Q: What is the target, and where does the binder sit on it?

A: The target is Dirigent protein 3 from Arabidopsis thaliana. The binder, a nanobody, sits across strands and neighboring loops. All structures and outcomes here are computed, so read every effect on binding as a prediction, not a measurement.

Q: These are the sequences, each numbered sequentially rather than by an antibody scheme.

Target: GKNGEDFARTINRKHLGLGKKEKLTHLRVYWHDIVTGRNPSSIRIQGPVAKYSSSSYFGSITMIDNALTLDVPINSTVVGQAQGMYVGAAQKEIGLLMAMNLAFKTGKYNGSTITILGRNTVMSKVREMPVVGGSGMFRFARGYVEARTKLFDMKTGDATVESNCYILHY

Starting binder: DVQLVESGGGLVQAGGSLRLSCAASGFTFSLEVVYWGRQAPGKGREWVSDISTDGSNKYYASSVKGRFTISRDNAKNTLYLQMNNLKPEDTALYYCVKPSIGAFSPLFEVWGQGTQVTVSS

Computed backbone of the complex, before any changes:
């Protein structure tokens, strides 16, 4: 390579599978956000700025390691985990920044991930968040996730969310 | 499990004082906001006071400002409300509230059972 540029070169797209036709994959998984109890899977690590604590929750950071299952019941077959964080990112409304990976642990997608970086309007019935990438079988992925709450436990705050992922990948 | 247990209410003469406590468990209290609300007979719930997680900022409803003081002890997982110069209109069930925000659910509040404060004229 040239002096000063040995760290980079152009390569054939077929080397990484980019000669194939893109496919559109639809995944439906049920996302369990367990906020309270003995074994929460969503844990606050930074509280909101105080003046937003009863309103927008601006400034909060919550770490998540939430189960993904095949069906609505939390005890149904686990197929992966949603891992990352959500952040109170709006001052005048409840708007969360979602930064997370859906890491699949079963089936043909075992070991693959899709990466979500998007805005979650918690009060909306349907929430759409972009898929900005992925790994393994989802390398070079893009797309979106459509999320709908199926169960919400008013005593605990725990939620089960139907997540429909539409993934364009090779 | 999240639990909030209020205590310190009772019957008091107008002009008197009470100190309410809210014992918290089941979460990392020092990282969470817990606030005081009240519900007078026949009325809806009213926000009373909140405090930042480190205790440095305190906020009050106009009806209680200058008379009530909120504080928290993060080592004891306890929220307090010192109520001075009590008036009959302060008569209410006082409760502490922990807002709960999840990724995919409506904003939800966990409440204590409350402690009754009754102020006689």
């Amino acid at each position: 390579g040239k002096n000063g540029e040995d760290f980079a070169r152009t390569i054939n797209r077929k080397h990484l599978g980019l000669g194939k036709k893109e496919k559109l994959t639809h995944l439906r998984v049920y996302w369990h956000d367990i906020v309270t109890g003995r074994n929460p899977s969503s844990i606050r690590i930074q509280g909101p700025v105080a003046k937003y604590s009863s309103s927008s929750y601006f400034g909060s950071i919550t770490m998540i390691d939430n189960a993904l299952t095949l069906d609505v019941p939390i005890n149904s077959t686990v197929v992966g985990q949603a891992q990352g964080m959500y952040v109170g990112a709006a001052q005048k409304e409840i708007g969360l920044l979602m930064a997370m990976n859906l890491a699949f642990k079963t089936g043909k997608y075992n070991g693959s991930t899709i990466t979500i970086l998007g805005r979650n309007t918690v009060m909306s019935k349907v929430r759409e968040m972009p898929v900005v990438g992925g790994s393994g079988m989802f390398r070079f992925a893009r797309g979106y996730v459509e999320a709908r709450t199926k169960l919400f436990d008013m005593k605990t705050g725990d939620a089960t969310v139907e997540s429909n992922c539409y993934i364009l990948h090779y | 499990d999240v639990q909030l247990v209020e205590s310190g209410g009772g019957l008091v003469q107008a002009g008197g004082s009470l100190r309410l406590s809210c014992a918290a468990s089941g979460f990392t209290f020092s990282l969470e906001v817990v606030y005081w609300g009240r519900q007078a007979p026949g009325k809806g719930r009213e926000w009373v006071s909140d405090i930042s997680t480190d205790g440095s900022n305190k906020y009050y409803a106009s009806s209680v400002k200058g008379r009530f003081t909120i504080s928290r002890d993060n080592a004891k997982n306890t929220l307090y409300l010192q109520m001075n110069n009590l008036k009959p209109e302060d008569t209410a069930l006082y409760y502490c509230v922990k807002p709960s925000i999840g990724a995919f659910s409506p904003l939800f509040e966990v409440w204590g059972q409350g402690t009754q404060v009754t102020v006689s004229s």

How do they meet?

A: In CDR3, binder F104 nestles among target W31, M98, M129, A147 and V161, while binder S105, P106 and F108 surround target F152. In CDR1, binder L31 touches target I45, and binder E32 forms a salt bridge with target R44. This design is the first baseline, the running best against which a trial is judged.

Q: What does D54N/P99E/I101V do, across CDR2 and CDR3?

A: It ranks about level, so the baseline stays. Both original CDR3 residues touch target Y57, while binder D54 has no steady partner. The variant cannot be placed reliably, so contacts offer no explanation.

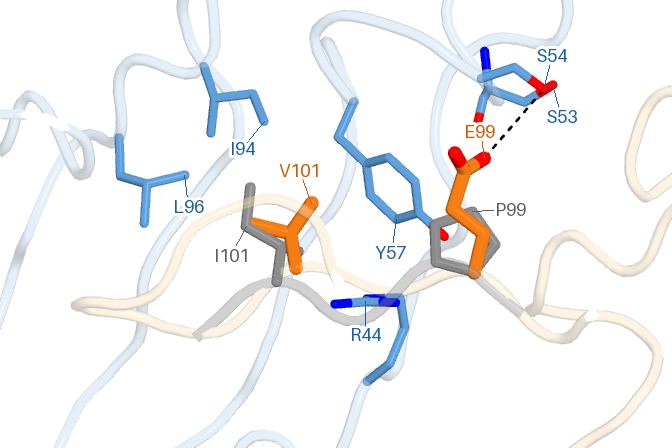
P99E/I101V near target S54, Y57 and I94, with old side chains gray, new ones orange and target residues blue. Only one of the repeated predictions is pictured each time, with dashes for its possible hydrogen bonds; some don't hold up in repeat predictions, and the text doesn't count them.

Q: And P99Y alone?

A: It is predicted to bind slightly more tightly and becomes the baseline. Proline's contact and backbone hydrogen bond with target Y57 give way to tyrosine resting against target S54. Binder V33 now engages target Y57, so the gain may come from neighbors resettling.

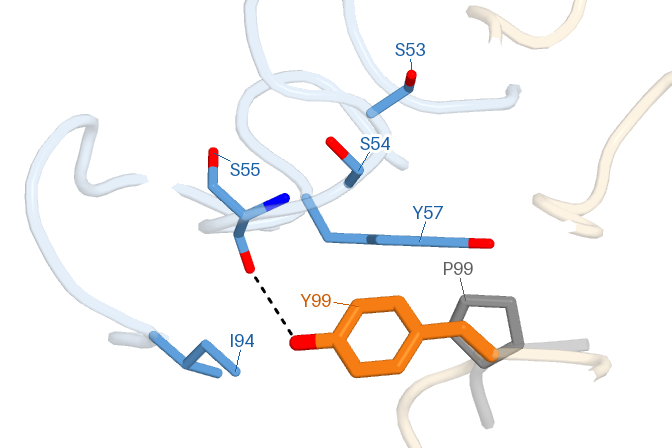
P99Y beside target S54 and Y57.

Q: What about L31I in CDR1?

A: The rank hardly moves, and leucine stays. Isoleucine keeps target I45, loses target R44 and makes a backbone hydrogen bond to target G47. Either hydrophobic isomer seems to fit.

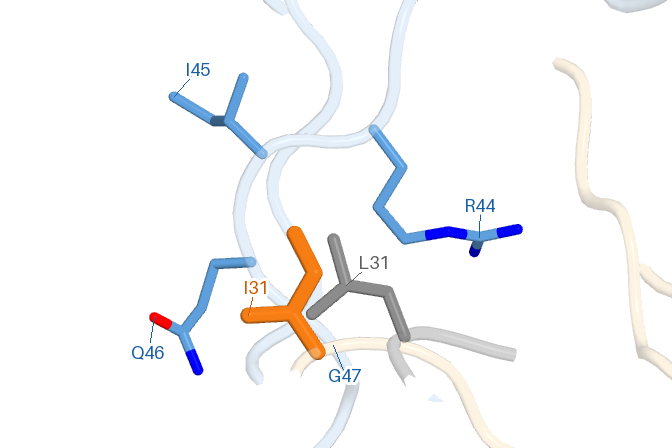
L31I with target R44, I45 and G47.

Q: How does S52Y/A103I/F104K fare?

A: It ranks far lower and is dropped, with no dependable pose. In the baseline, binder S52 touches target A50, binder A103 lies against target Y86, and binder F104 fills a largely hydrophobic pocket. Burying lysine there could be costly, but the edits are not separated.

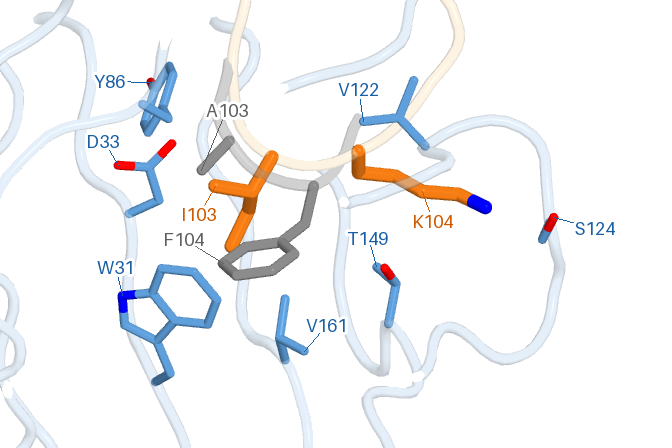
A103I/F104K near target W31, D33, Y86 and V161.

Q: What happens with G102H/S105V/F108N in CDR3?

A: Predicted binding is essentially unchanged, as is the baseline. Histidine hydrogen-bonds to target Y86, which glycine only grazes. Valine and asparagine both keep target F152, but the phenylalanine's contacts with target T156 and G157 disappear. Gains and losses may cancel.

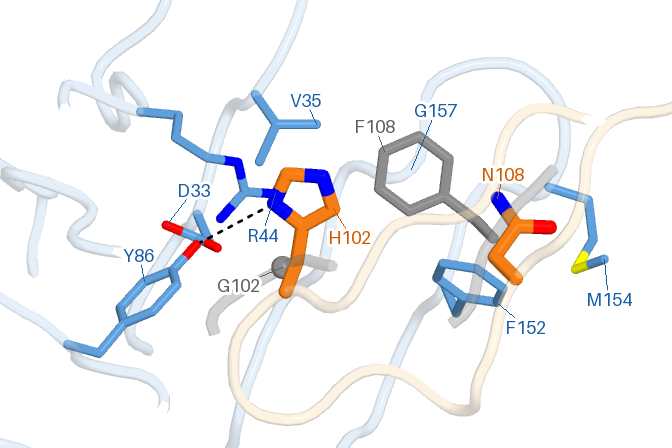
G102H/F108N with target V35, Y86 and F152.

Q: And E32D/N57V/I101W, spanning all three CDRs?

A: This variant is predicted to bind far more weakly and is set aside. The original residues meet target R44, A50 and Y57, among others, while the new arrangement is uncertain. Shorter aspartate might strain the salt bridge, or tryptophan might crowd its neighbors.

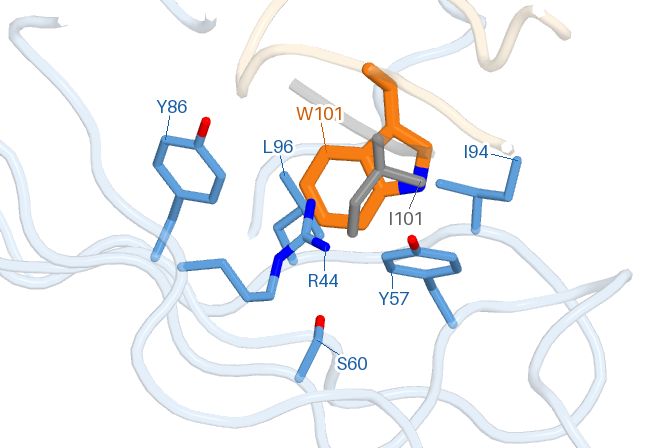
I101W near target R44, Y57 and I94.

Q: What comes of T53F/D54Y/F108A?

A: It ranks far below the baseline and is discarded. Aromatics replace CDR2 residues that skim target P48 and A50, and alanine removes the ring lying on target F152, T156 and G157. Without a trustworthy pose, neither crowding nor lost packing can be singled out.

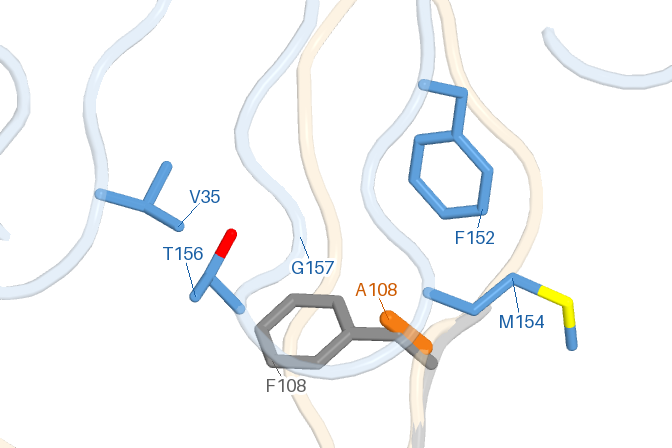
F108A beside target F152, T156 and G157.

Q: How about Y99I?

A: The two rank alike, so tyrosine remains. Isoleucine keeps target S54 and adds contact and a backbone hydrogen bond with target Y57. An aromatic ring appears unnecessary here.

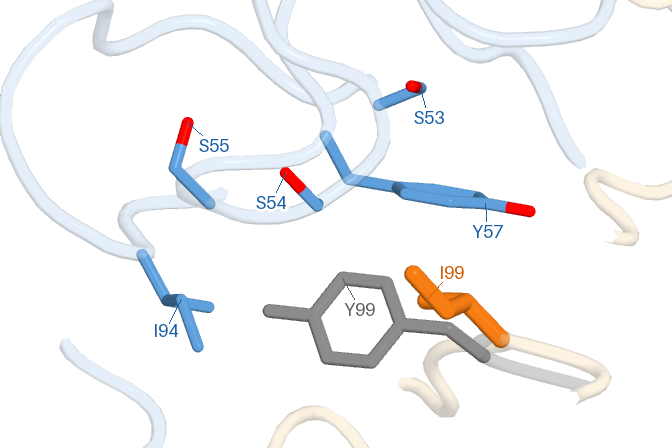
Y99I with target S54 and Y57.

Q: What does T53L/Y99R/S100I give?

A: Much the same rank, and the baseline holds. Leucine lies against target G47 and P48, arginine hydrogen-bonds to the backbone of target S54, and isoleucine, like serine before it, only brushes the target. Lost hydrogen bonds to target Y57 and Y86 may offset the additions.

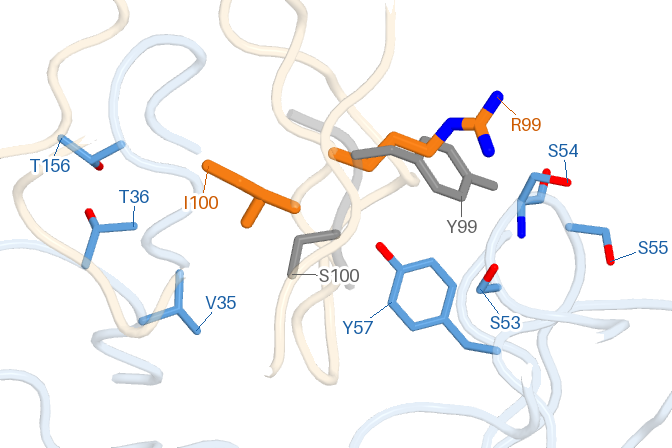
Y99R/S100I near target V35, T36 and S54.

Q: And N57Y/S100I/I101L?

A: It is predicted to bind more tightly, and all three edits enter the baseline. In CDR2, tyrosine keeps asparagine's contact with target A50 and extends to target K51. Binder I100 now settles against target V35, while binder L101 keeps target Y57 but loses target I94 and a backbone bond to target R44. Added nonpolar contact plausibly helps, though no edit is isolated.

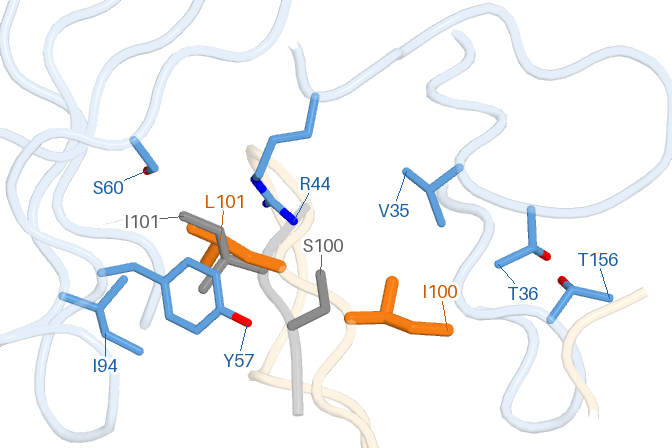
S100I/I101L with target V35, R44 and Y57.

Q: What does S52Y do by itself?

A: It ranks far lower, so serine stays. Tyrosine keeps target A50 and adds a hydrogen bond to the backbone of target K51, yet CDR1 loses contacts with target Q46, G47 and S54. Binder K98 also nears the like-charged target R44. The bulky ring may shift the binder, paying for local contacts with distant ones.

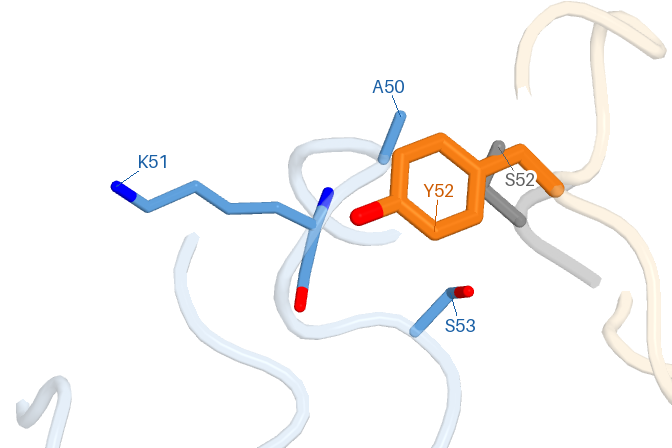
S52Y beside target A50, K51 and S53.

Q: How does S105Y compare?

A: Predicted binding is about the same, and the edit is not kept. Tyrosine touches target F152 just as serine does, so its ring seems to add little.

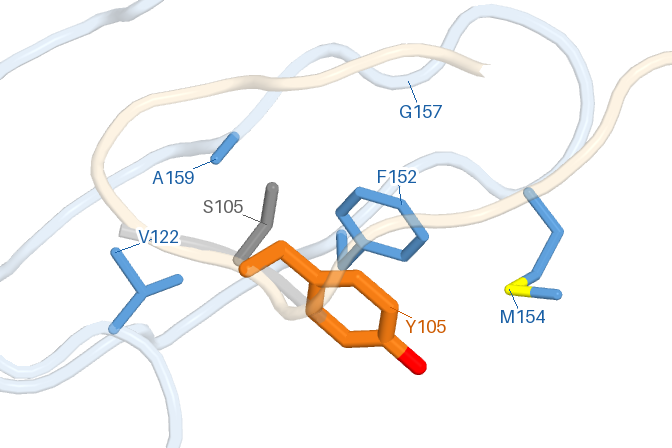
S105Y near target V122, F152 and M154.

Q: And S105L?

A: It also ranks level, leaving serine in place. Leucine again meets target F152, suggesting that this position tolerates varied uncharged side chains.

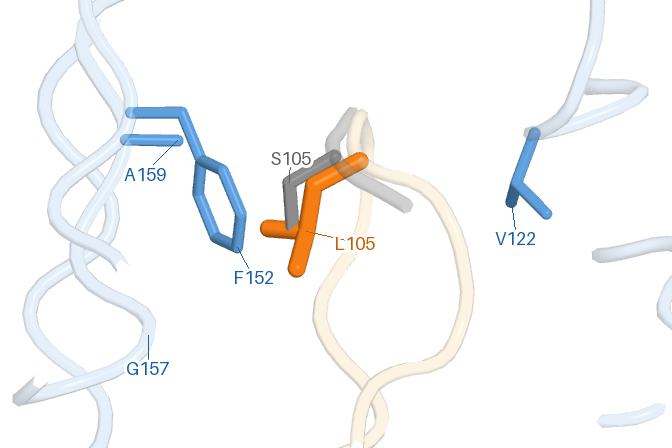
S105L near target V122, F152 and A159.

Q: What is the outcome of L31Q/D50L/L101I?

A: The design is predicted to bind far more weakly and is dropped. Glutamine keeps target I45 and bonds to the backbone of target G47, but lacks leucine's broader packing. In CDR2, D50L exchanges a hydrogen bond to target S54 for contact with target S53. Isoleucine still meets target Y57 and belongs to earlier baselines, making the other edits likelier causes.

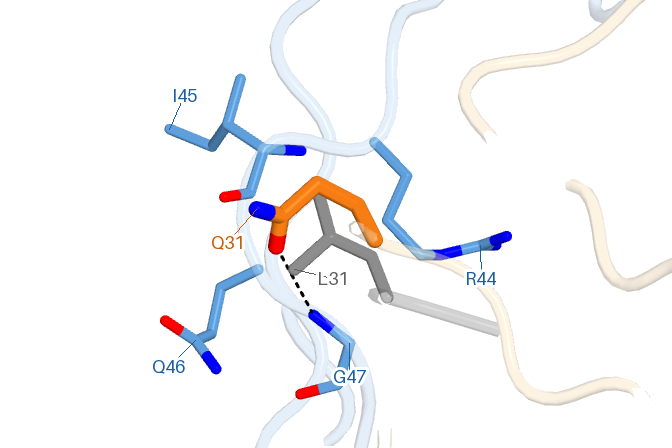
L31Q with target R44, I45, Q46 and G47.

Q: What about T53V/Y99E/F108I?

A: It ranks higher and becomes the baseline. Valine keeps target P48 and gains a backbone hydrogen bond to target S53. Glutamate hydrogen-bonds to target Y57, where tyrosine only leans against it. Isoleucine retains the phenylalanine's partners except target M154. The new hydrogen bonds may help, but credit belongs to the set.

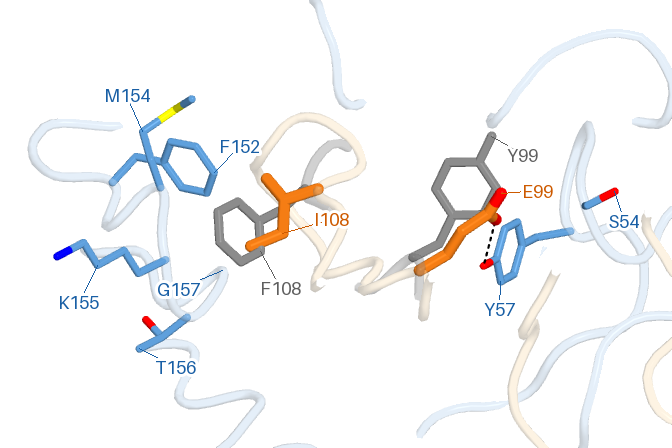
Y99E/F108I with target Y57, F152 and T156.

Q: How does S52D/V53Y/I108Y turn out?

A: It ranks far lower, and the baseline stands. Aspartate still touches target A50. Binder Y53 trades target P48 and S53 for Q46 and G47, and binder Y108 trades target T156 and G157 for M154. Larger side chains may displace the loops, or the added charge may fit poorly.

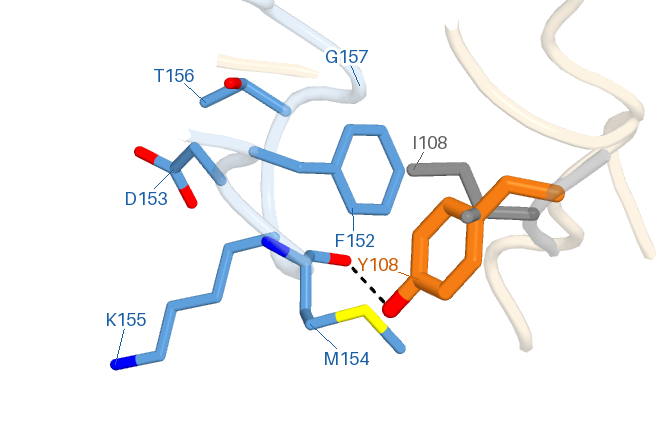
I108Y beside target F152, M154 and K155.

Q: And L31V/S52M/S105E?

A: It is predicted to bind far more weakly and is not kept. Valine loses leucine's reach to target Q46 and G47, and methionine scarcely meets target A50. Glutamate gains a hydrogen bond to target T149 but brings charge beside the hydrophobic pocket. Any of these could contribute.

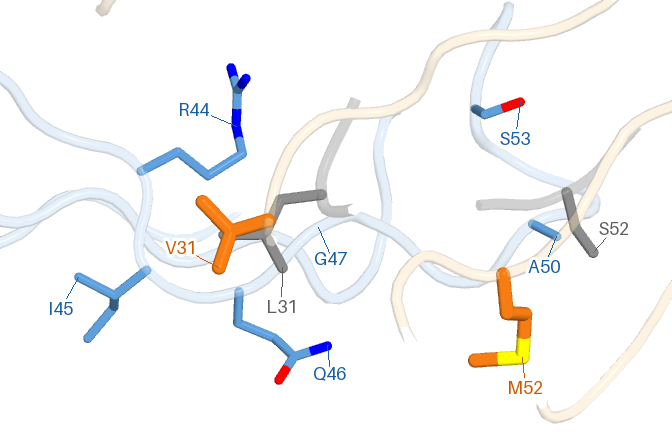
L31V/S52M near target R44, I45 and A50.

Q: Which design is best overall?

A: The one carrying T53V/N57Y/P99E/S100I/I101L/F108I. It ranks far higher than the start, with moderate confidence in its predicted interface.

Final binder: DVQLVESGGGLVQAGGSLRLSCAASGFTFSLEVVYWGRQAPGKGREWVSDISVDGSYKYYASSVKGRFTISRDNAKNTLYLQMNNLKPEDTALYYCVKEILGAFSPLIEVWGQGTQVTVSS

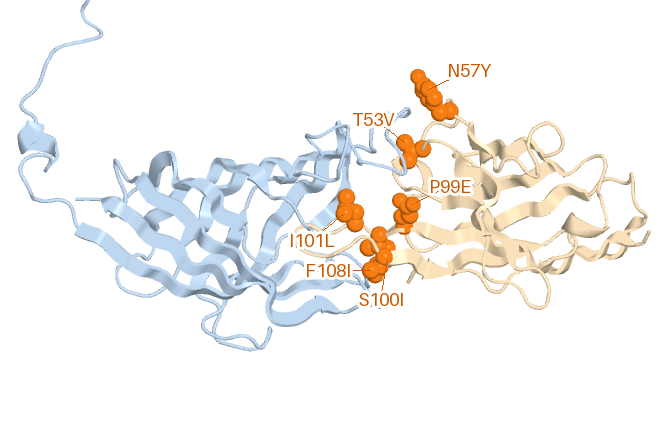
The final complex, with the target pale blue, the binder pale orange and side chains that differ from the start as orange spheres.

Q: What does this target want from a binder?

A: The predictions favor a CDR3 with small A103 and aromatic F104 at the hydrophobic pocket, held by backbone hydrogen bonds. Around them, they favor aliphatic binder residues at 100, 101 and 108, facing target V35 or T36, Y57 and F152 respectively. Binder position 99 accepts varied chemistry, including a glutamate that bonds to target Y57, and binder position 105 accepts several uncharged residues.

In CDR1, the favored binder keeps leucine or isoleucine at 31, with E32 opposite target R44. Its CDR2 has D50 for hydrogen bonding, small S52, compact V53 and a tyrosine at 57 reaching target K51.

The clearest thing to avoid is a bulky ring at binder position 52. Evidence from combined edits also cautions, less firmly, against aromatics at binder positions 53 and 101, charge at 104 or 105, and a shorter or polar side chain at 31.